# Mutations in a minibinder directed at a YlbF family regulator

The target is a YlbF family regulator from Bacillota, possibly one domain of it: MKDVFEKTRELGQALLESEAYQNMKAAEEKAYRNAEAADAMGKYLELRNDIQDMLASDNPDSAALKSMSDELDSLQEKLNMIEDVAAMTEARSAFSNLIAQVNQVLQFMISGKITDDEPSGCGGGCSSCGGGCRHVH

The starting design is an 82-residue minibinder: SSSRRRRRRLSRRAAFVLFTALELLEDSLASSPSLAPLIIFINIRMPSDLPKEDREEILRQVRRLAKEFGDPDVDEVFREFQ

A model of the two together, with the target as the first chain:
Amino acid sequence: MKDVFEKTRELGQALLESEAYQNMKAAEEKAYRNAEAADAMGKYLELRNDIQDMLASDNPDSAALKSMSDELDSLQEKLNMIEDVAAMTEARSAFSNLIAQVNQVLQFMISGKITDDEPSGCGGGCSSCGGGCRHVH
Amino acid sequence: SSSRRRRRRLSRRAAFVLFTALELLEDSLASSPSLAPLIIFINIRMPSDLPKEDREEILRQVRRLAKEFGDPDVDEVFREFQ
């Protein structure tokens, strides 16, 4: 148990030192220094939190949820038009892809096979399989 | 803002940390839910300069999102990296 945790921490540290992680953090810091981006992210976060609070309530209002979801989509679009945010999103996607590749390696090592529910980090074999063969992007 | 007593107050930096953490969590947990403890560990940096209240609010919202993806043992992960 302790040895598995130690190795997991070492893997986590290697991911934190990866170029993909460093690129993501650099892009995040650049976006944070952009006042327009930081304001829009704050508004997005507030609305997302409000949606989650309503979903957790006893009697969610479906019309309000739809209205809030539409507003959230509008905020997302505004964020995507900000260059520093778009760069951050692209860098986040690259790091998330690295995590997915790590997952595939671990699944292969544990099971002795590549999992059949994902596109294997999937360069090309994924033709929209219903059984979980989805491309990672 | 500091003038709003009834809202959960996050510093500007803590709000940014939360935003980026939630975005990466959602992307990664949707595709790799079995790695949730590792994704959470990587995703929530241990920013030692954030106030305790801000770190606690970040953890609360991360836990809320994690419940949507199978309720991984977030407390165990955070205890390991502080």

The site spans several target helices and mixes hydrophobic residues, such as L15, L16, M41 and F95, with charged ones, such as E28, R48 and R92. Binder helices 2 and 3 supply most of the starting contacts. All structures and binding outcomes here are predictions from modelled complexes, not measurements. Each mutant is compared with the baseline, the best design up to that point, and mutations always refer to the binder.

## Helix 2 and its neighbours

Mutant F16W/E26D/L35Q/E76K is predicted to bind more loosely than the baseline, here the starting design. In that design, binder F16 rests against target E28, Y32 and M41, E26 forms a salt bridge with target R48, and L35 meets target N103, while E76 has no stable partner. The mutant cannot be placed reliably on the target. A larger ring, a shorter acid or the loss of a leucine could each be responsible.

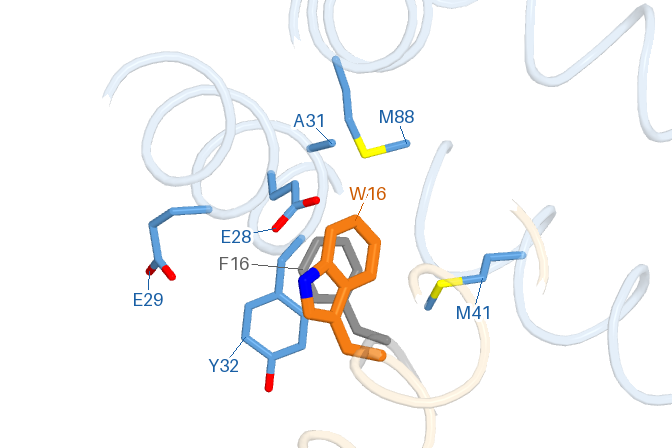
F16W near target E28, Y32 and M41, with the old side chain in gray, the new one in orange and target residues in blue. Here and below, any dashes link polar atoms that lie close in one sampled model; the description keeps to bonds found in a majority of the models.

On the predictions, R12K/R13F/F19M/L24Q is a large loss for binding. Binder R12 originally hydrogen-bonds to the backbone of target Y32, which R13 only grazes. Binder F19 lies against target M41 and Y44, and L24 against target M24, R92 and F95. No dependable binding mode emerges for the mutant. Placing a polar glutamine in the largely hydrophobic surroundings of position 24 is one plausible cause among the four changes.

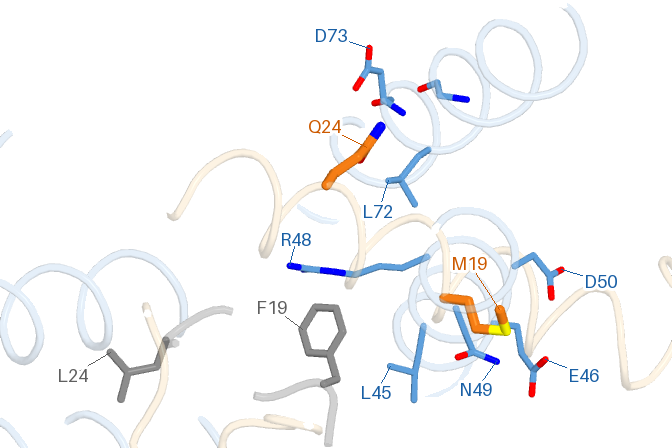
L24Q and F19M, with the mutant laid onto the earlier design's pose, shown with target residues including L45, R48 and N49.

The L22D/E23I mutant is expected to bind the target less tightly than the baseline. Binder L22 leans on target R48, and E23 forms salt bridges with target R48 and R92. Isoleucine cannot make those bridges, and aspartate offers little nonpolar surface. The mutant's position is uncertain, so the two effects cannot be separated.

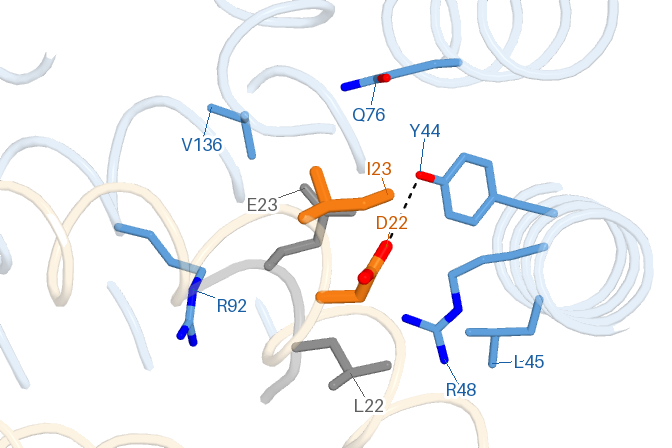
E23I and L22D with target Y44, L45, R48 and R92.

R13E is predicted to make binding weaker. Both side chains only brush target Y32, and the mutant even adds contacts, from binder R12 to target A38 and from binder F19 to target L45. The contacts therefore do not explain the loss. One possibility is that the charge reversal is unfavorable near acidic target E28 and E29.

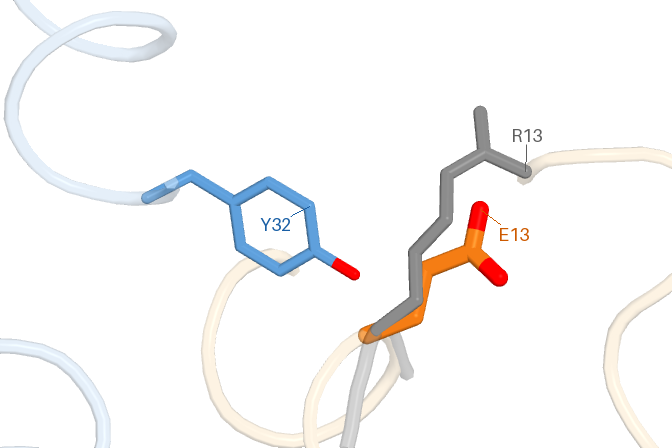
R13E beside target Y32.

Introduced into this binder, T20N/E23A is a predicted improvement for binding, and it becomes the baseline. Binder N20 keeps the threonine's contact with target E28 and adds a hydrogen bond to target R92. Binder A23 still touches R92 but gives up the salt bridges to it and to target R48. Elsewhere, binder L22 loses contact with R48, and binder R64 now hydrogen-bonds to target Q52 instead of lying against it.

The bridges from position 23 thus appear dispensable in this pairing. A small side chain may leave room for R92 to meet the asparagine amide, although neither mutation is tested alone.

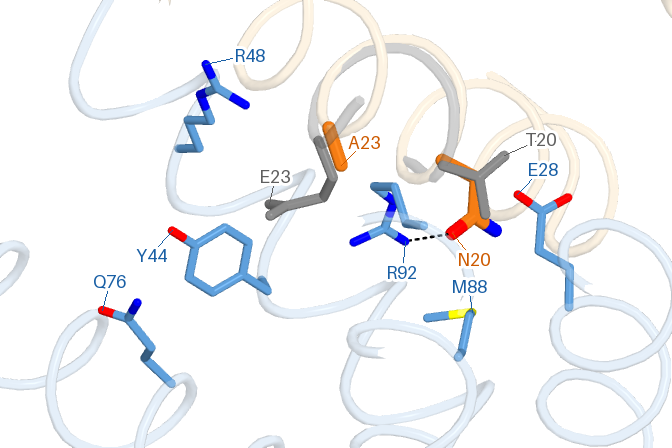
T20N and E23A with target E28, R48 and R92.

## Helix 3 and the flanking positions

Given E26Y/S32Q, predicted binding drops sharply. Tyrosine removes the charge with which binder E26 pairs with target R48, and glutamine lengthens a small loop residue that sits against target N103. Lost charge pairing or crowding could contribute, but the model offers no trustworthy arrangement to decide between them.

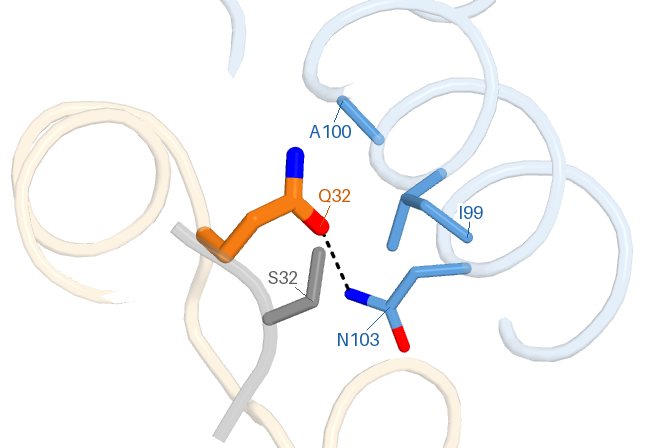
S32Q near target I99, A100 and N103.

Mutant L38N is modelled as a looser binder than the baseline. Binder L38 nestles against target L11 and L15, whereas asparagine holds no lasting contact. The binder shifts, and although F16 gains target M88, binder S32 and S34 lose target N103 and binder I39 loses target I99. This single mutation suggests that a hydrophobic side chain at position 38 helps seat helix 3 and the loop before it.

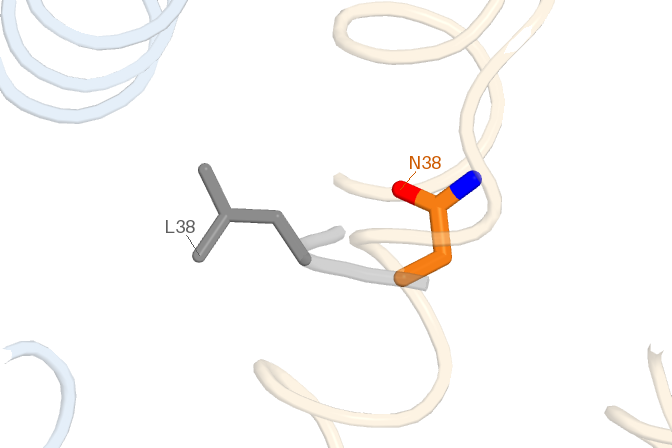
L38N, with the old binder laid onto the new pose and no target residue close enough to be drawn.

By the model's account, F19E/E26T/S32H/L35W is a major loss for binding. In the baseline, binder F19 contacts target M41, Y44 and L79, and E26 pairs with target R48. Binder S32 and L35 meet target N103, with L35 also reaching target I99. The mutant has no well-defined placement. A carboxylate would suit the hydrophobic setting of position 19 poorly, though the lost bridge and the bulkier residues near N103 may also matter.

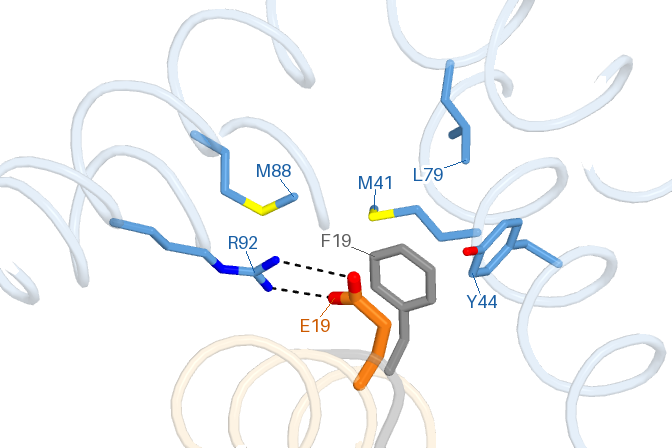
F19E with target M41, Y44 and L79.

The R45Q mutant is expected to bind more tightly than the baseline, and it is carried forward. This loop position follows helix 3, and both arginine and glutamine rest against target L16, so the contacts leave the gain unexplained. A neutral side chain may be easier to accommodate beside that leucine than a charged one.

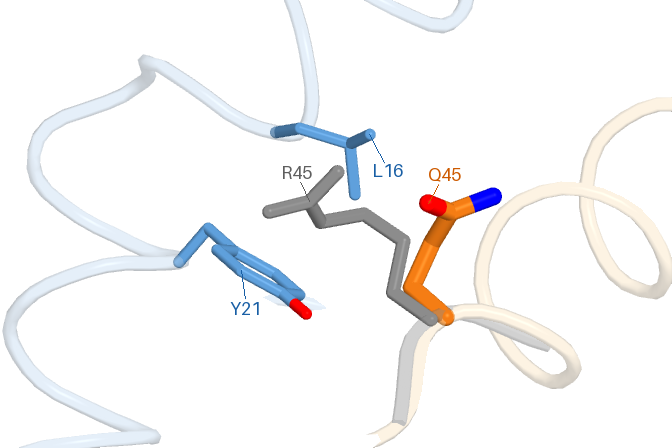
R45Q near target L16 and Y21.

R12W/L18F/L35D/I42M is expected to make binding much weaker. In the current baseline, binder R12 forms a salt bridge with target D39, L18 meets target L45, and L35 meets target N103. Binder I42 sits among target L15, L16, Y21 and F95. The mutant's location on the target is unresolved. Reshaping the hydrophobic contacts at 18 and 42 while adding a charge at 35 may be too disruptive, but no single change can be blamed.

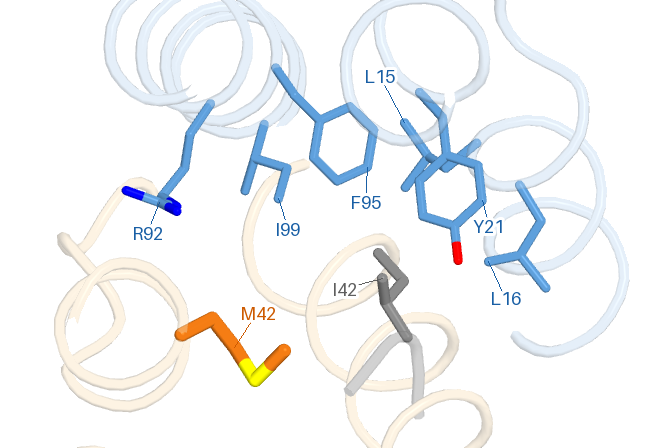
I42M, with the mutant laid onto the earlier design's pose, near target L15, L16, Y21 and F95.

## The surface around target R92 and S96

In this binder, R12L/N20Y/L24E/E26H is a severe predicted setback for binding. The mutations remove the groups through which binder R12 pairs with target D39 and binder N20 hydrogen-bonds to target R92. They also replace binder L24, which lies against target M24, R92 and F95, and binder E26, here only marginally in contact with target R48. No credible complex results. As with L24Q, a polar residue at 24 is a reasonable but unproven suspect.

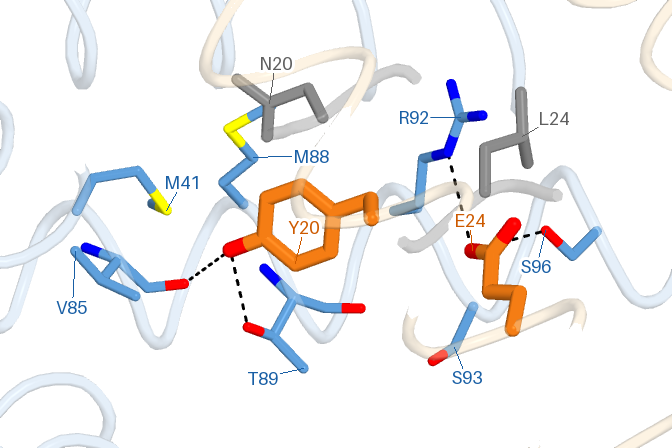
N20Y and L24E with target M88, R92 and S96.

With N20Q/S32P/S34R/F41M, computed binding falls steeply. Baseline N20 touches target E28 and hydrogen-bonds to target R92. Binder S32 and S34 engage target N103, the latter by a hydrogen bond, and binder F41 covers target G12 and L16. The model cannot settle on a placement for the mutant. A longer amide may miss R92, proline constrains the loop, and methionine lacks the flat ring that can lie over a glycine, so several explanations remain open.

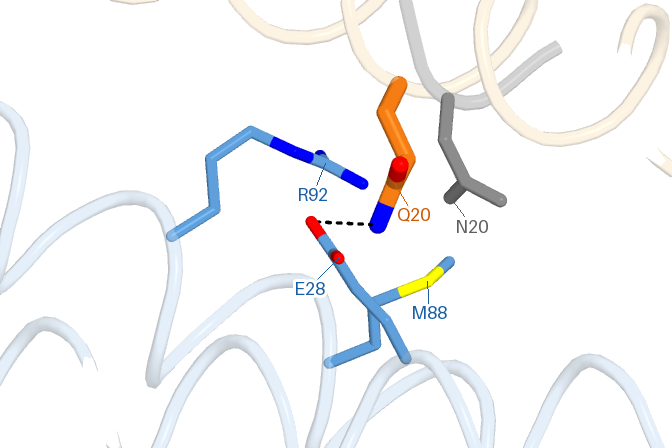
N20Q with target E28, M88 and R92.

Mutant S2P/R12V/S28H/E68R is predicted to bind far more tightly than the baseline and replaces it. Binder H28 keeps the serine's hydrogen bond to target S96 and adds packing against target S96, I99 and A100. Binder V12 exchanges the salt bridge with target D39 for contact with target Y32 and A38. Nearby, binder F16 leaves target E28 and gains target A31, A37 and A38. Position 2 stays clear of the target, binder R68 only skims target Q52, and binder R7 loses its bridges to target D50 and D53.

Closer packing at both ends of helix 2 plausibly outweighs the lost charge pairs, although the gain belongs to the four mutations together.

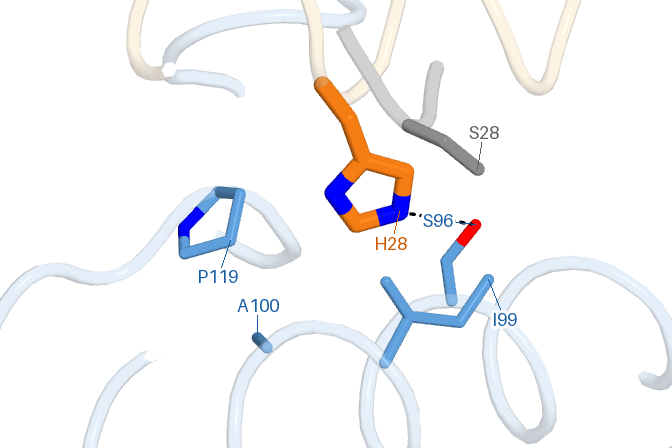
S28H with target S96, I99 and A100.

## The hydrophobic contacts and helices 4 and 5

As modelled, L24F/H28V/Q45L/F81Q is a large loss for binding. Binder F24 keeps target F95 but trades target R92 for S96 and I99. Binder V28 retains only packing on target S96, without the hydrogen bond. Binder L45 moves from target L16 to Y21 and F95, and Q81 gives up the phenylalanine's contacts with target F5, T8 and R9.

The binder shifts, gaining a salt bridge from D27 to target R92 but losing the N20 bond to R92 and the E26 bridge to target R48. The new hydrophobic contacts apparently do not compensate for those displaced.

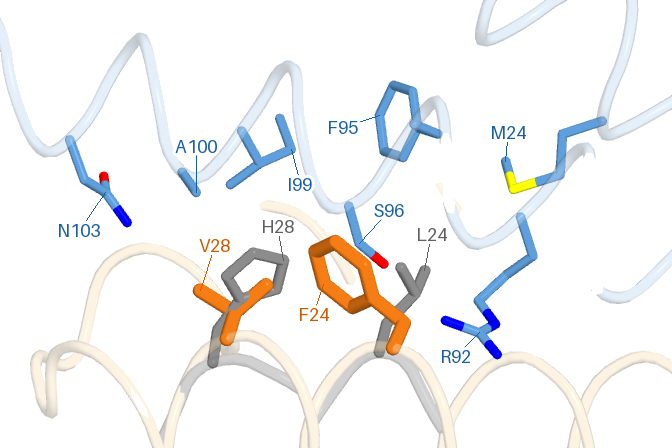
L24F and H28V with target R92, F95, S96 and I99.

The F19L/L38R/R64A/L65V mutant is expected to bind much less tightly than the baseline. Binder F19 normally contacts target M41, Y44 and M88, and L38 contacts target T8, L11 and L15. Binder R64 hydrogen-bonds to target N49, lies along Q52 and pairs with D53, while binder L65 scarcely reaches target R48. The mutant's binding mode is undetermined. A charge at 38 is a likely contributor, in keeping with L38N, but the ring at 19 and the polar contacts at 64 are removed as well.

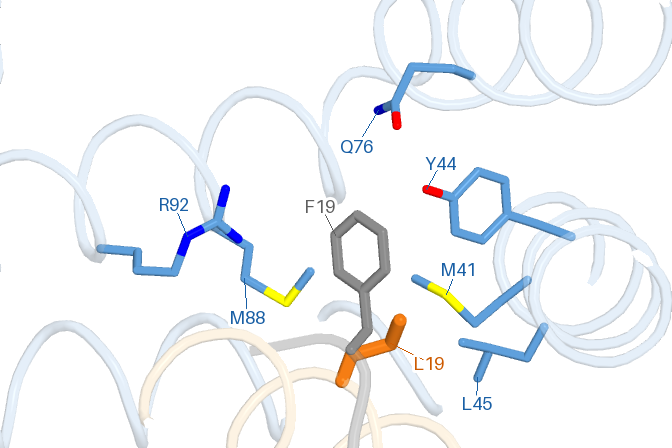
F19L, with the mutant laid onto the earlier design's pose, near target M41, Y44 and M88.

V12F/F16G/A23F/H28I is predicted to make binding far weaker. Binder F16 fills a pocket formed by target A31, Y32, A37, A38, M41 and M88, where glycine leaves only faint contacts. Binder F12 exchanges target Y32 for A35, and binder F23 adds target Y44. Binder I28 loses the hydrogen bond to target S96 and the contact with A100. Binder R13 gains a hydrogen bond to target Y32, but D27 loses its own to S96. The emptied pocket is a likely cause, and the new rings do not appear to make up for it.

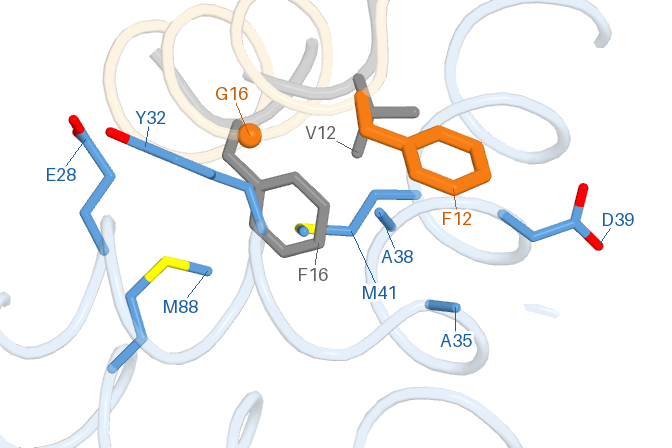
F16G and V12F with target Y32, A35, A38 and M41.

Introduced into the baseline, E76T/F81L is a predicted setback for binding. In helix 5, binder E76 has only a slight contact with target F5, and threonine has none that persists. Binder F81 packs against target F5, T8 and R9, whereas leucine just grazes F5 and R9. The larger contact change at 81 suggests that its ring matters, though the mutations are not separated.

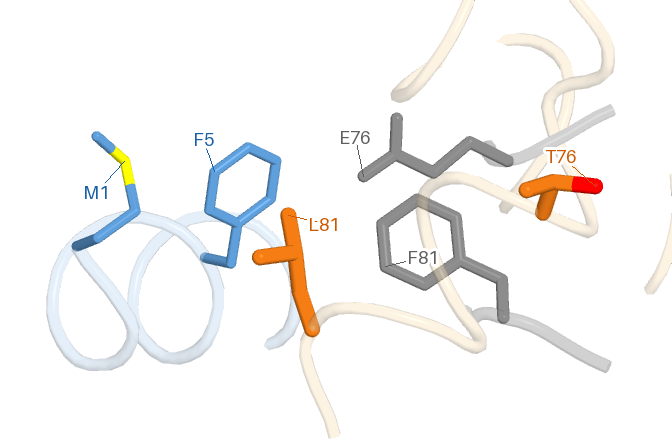
F81L and E76T, with the old binder laid onto the new pose, near target M1 and F5.

## The resulting interface

The best design carries S2P/R12V/T20N/E23A/S28H/R45Q/E68R: SPSRRRRRRLSVRAAFVLFNALALLEDHLASSPSLAPLIIFINIQMPSDLPKEDREEILRQVRRLAKRFGDPDVDEVFREFQ

It is predicted to bind far better than the starting design, and its interface is modelled with confidence.

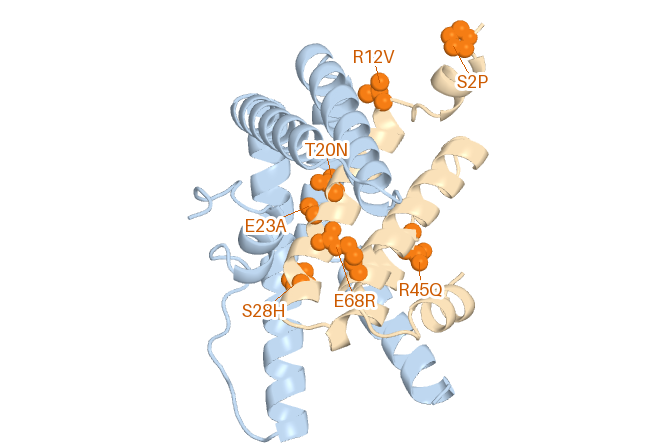
The whole final complex, with the target in pale blue, the binder in pale orange and side chains that differ from the start as orange spheres.

The predictions favor a hydrophobic core on binder helix 2, with phenylalanines at 16 and 19 around target M41 and M88 and a leucine at 24 against target F95. On helix 3, they favor L38, F41 and I42 over the target's L11 to L16 stretch, with F81 from helix 5 against target F5. Compact V12 and A23 accompany this packing. The favored polar contacts are binder N20 with target E28 and R92, H28 with target S96, E26 with target R48, and R64 with target N49 and D53.

Single mutations support arginine over glutamate at binder position 13, where R13 pairs with target E29 in the best design, as well as leucine over asparagine at 38 and glutamine over arginine at 45. The other preferences rest on contacts and combined mutations. With that caveat, the predictions argue against polar or charged residues at 19, 24 and 38, removing the rings at 16 or 81, and replacing H28 with a purely aliphatic side chain.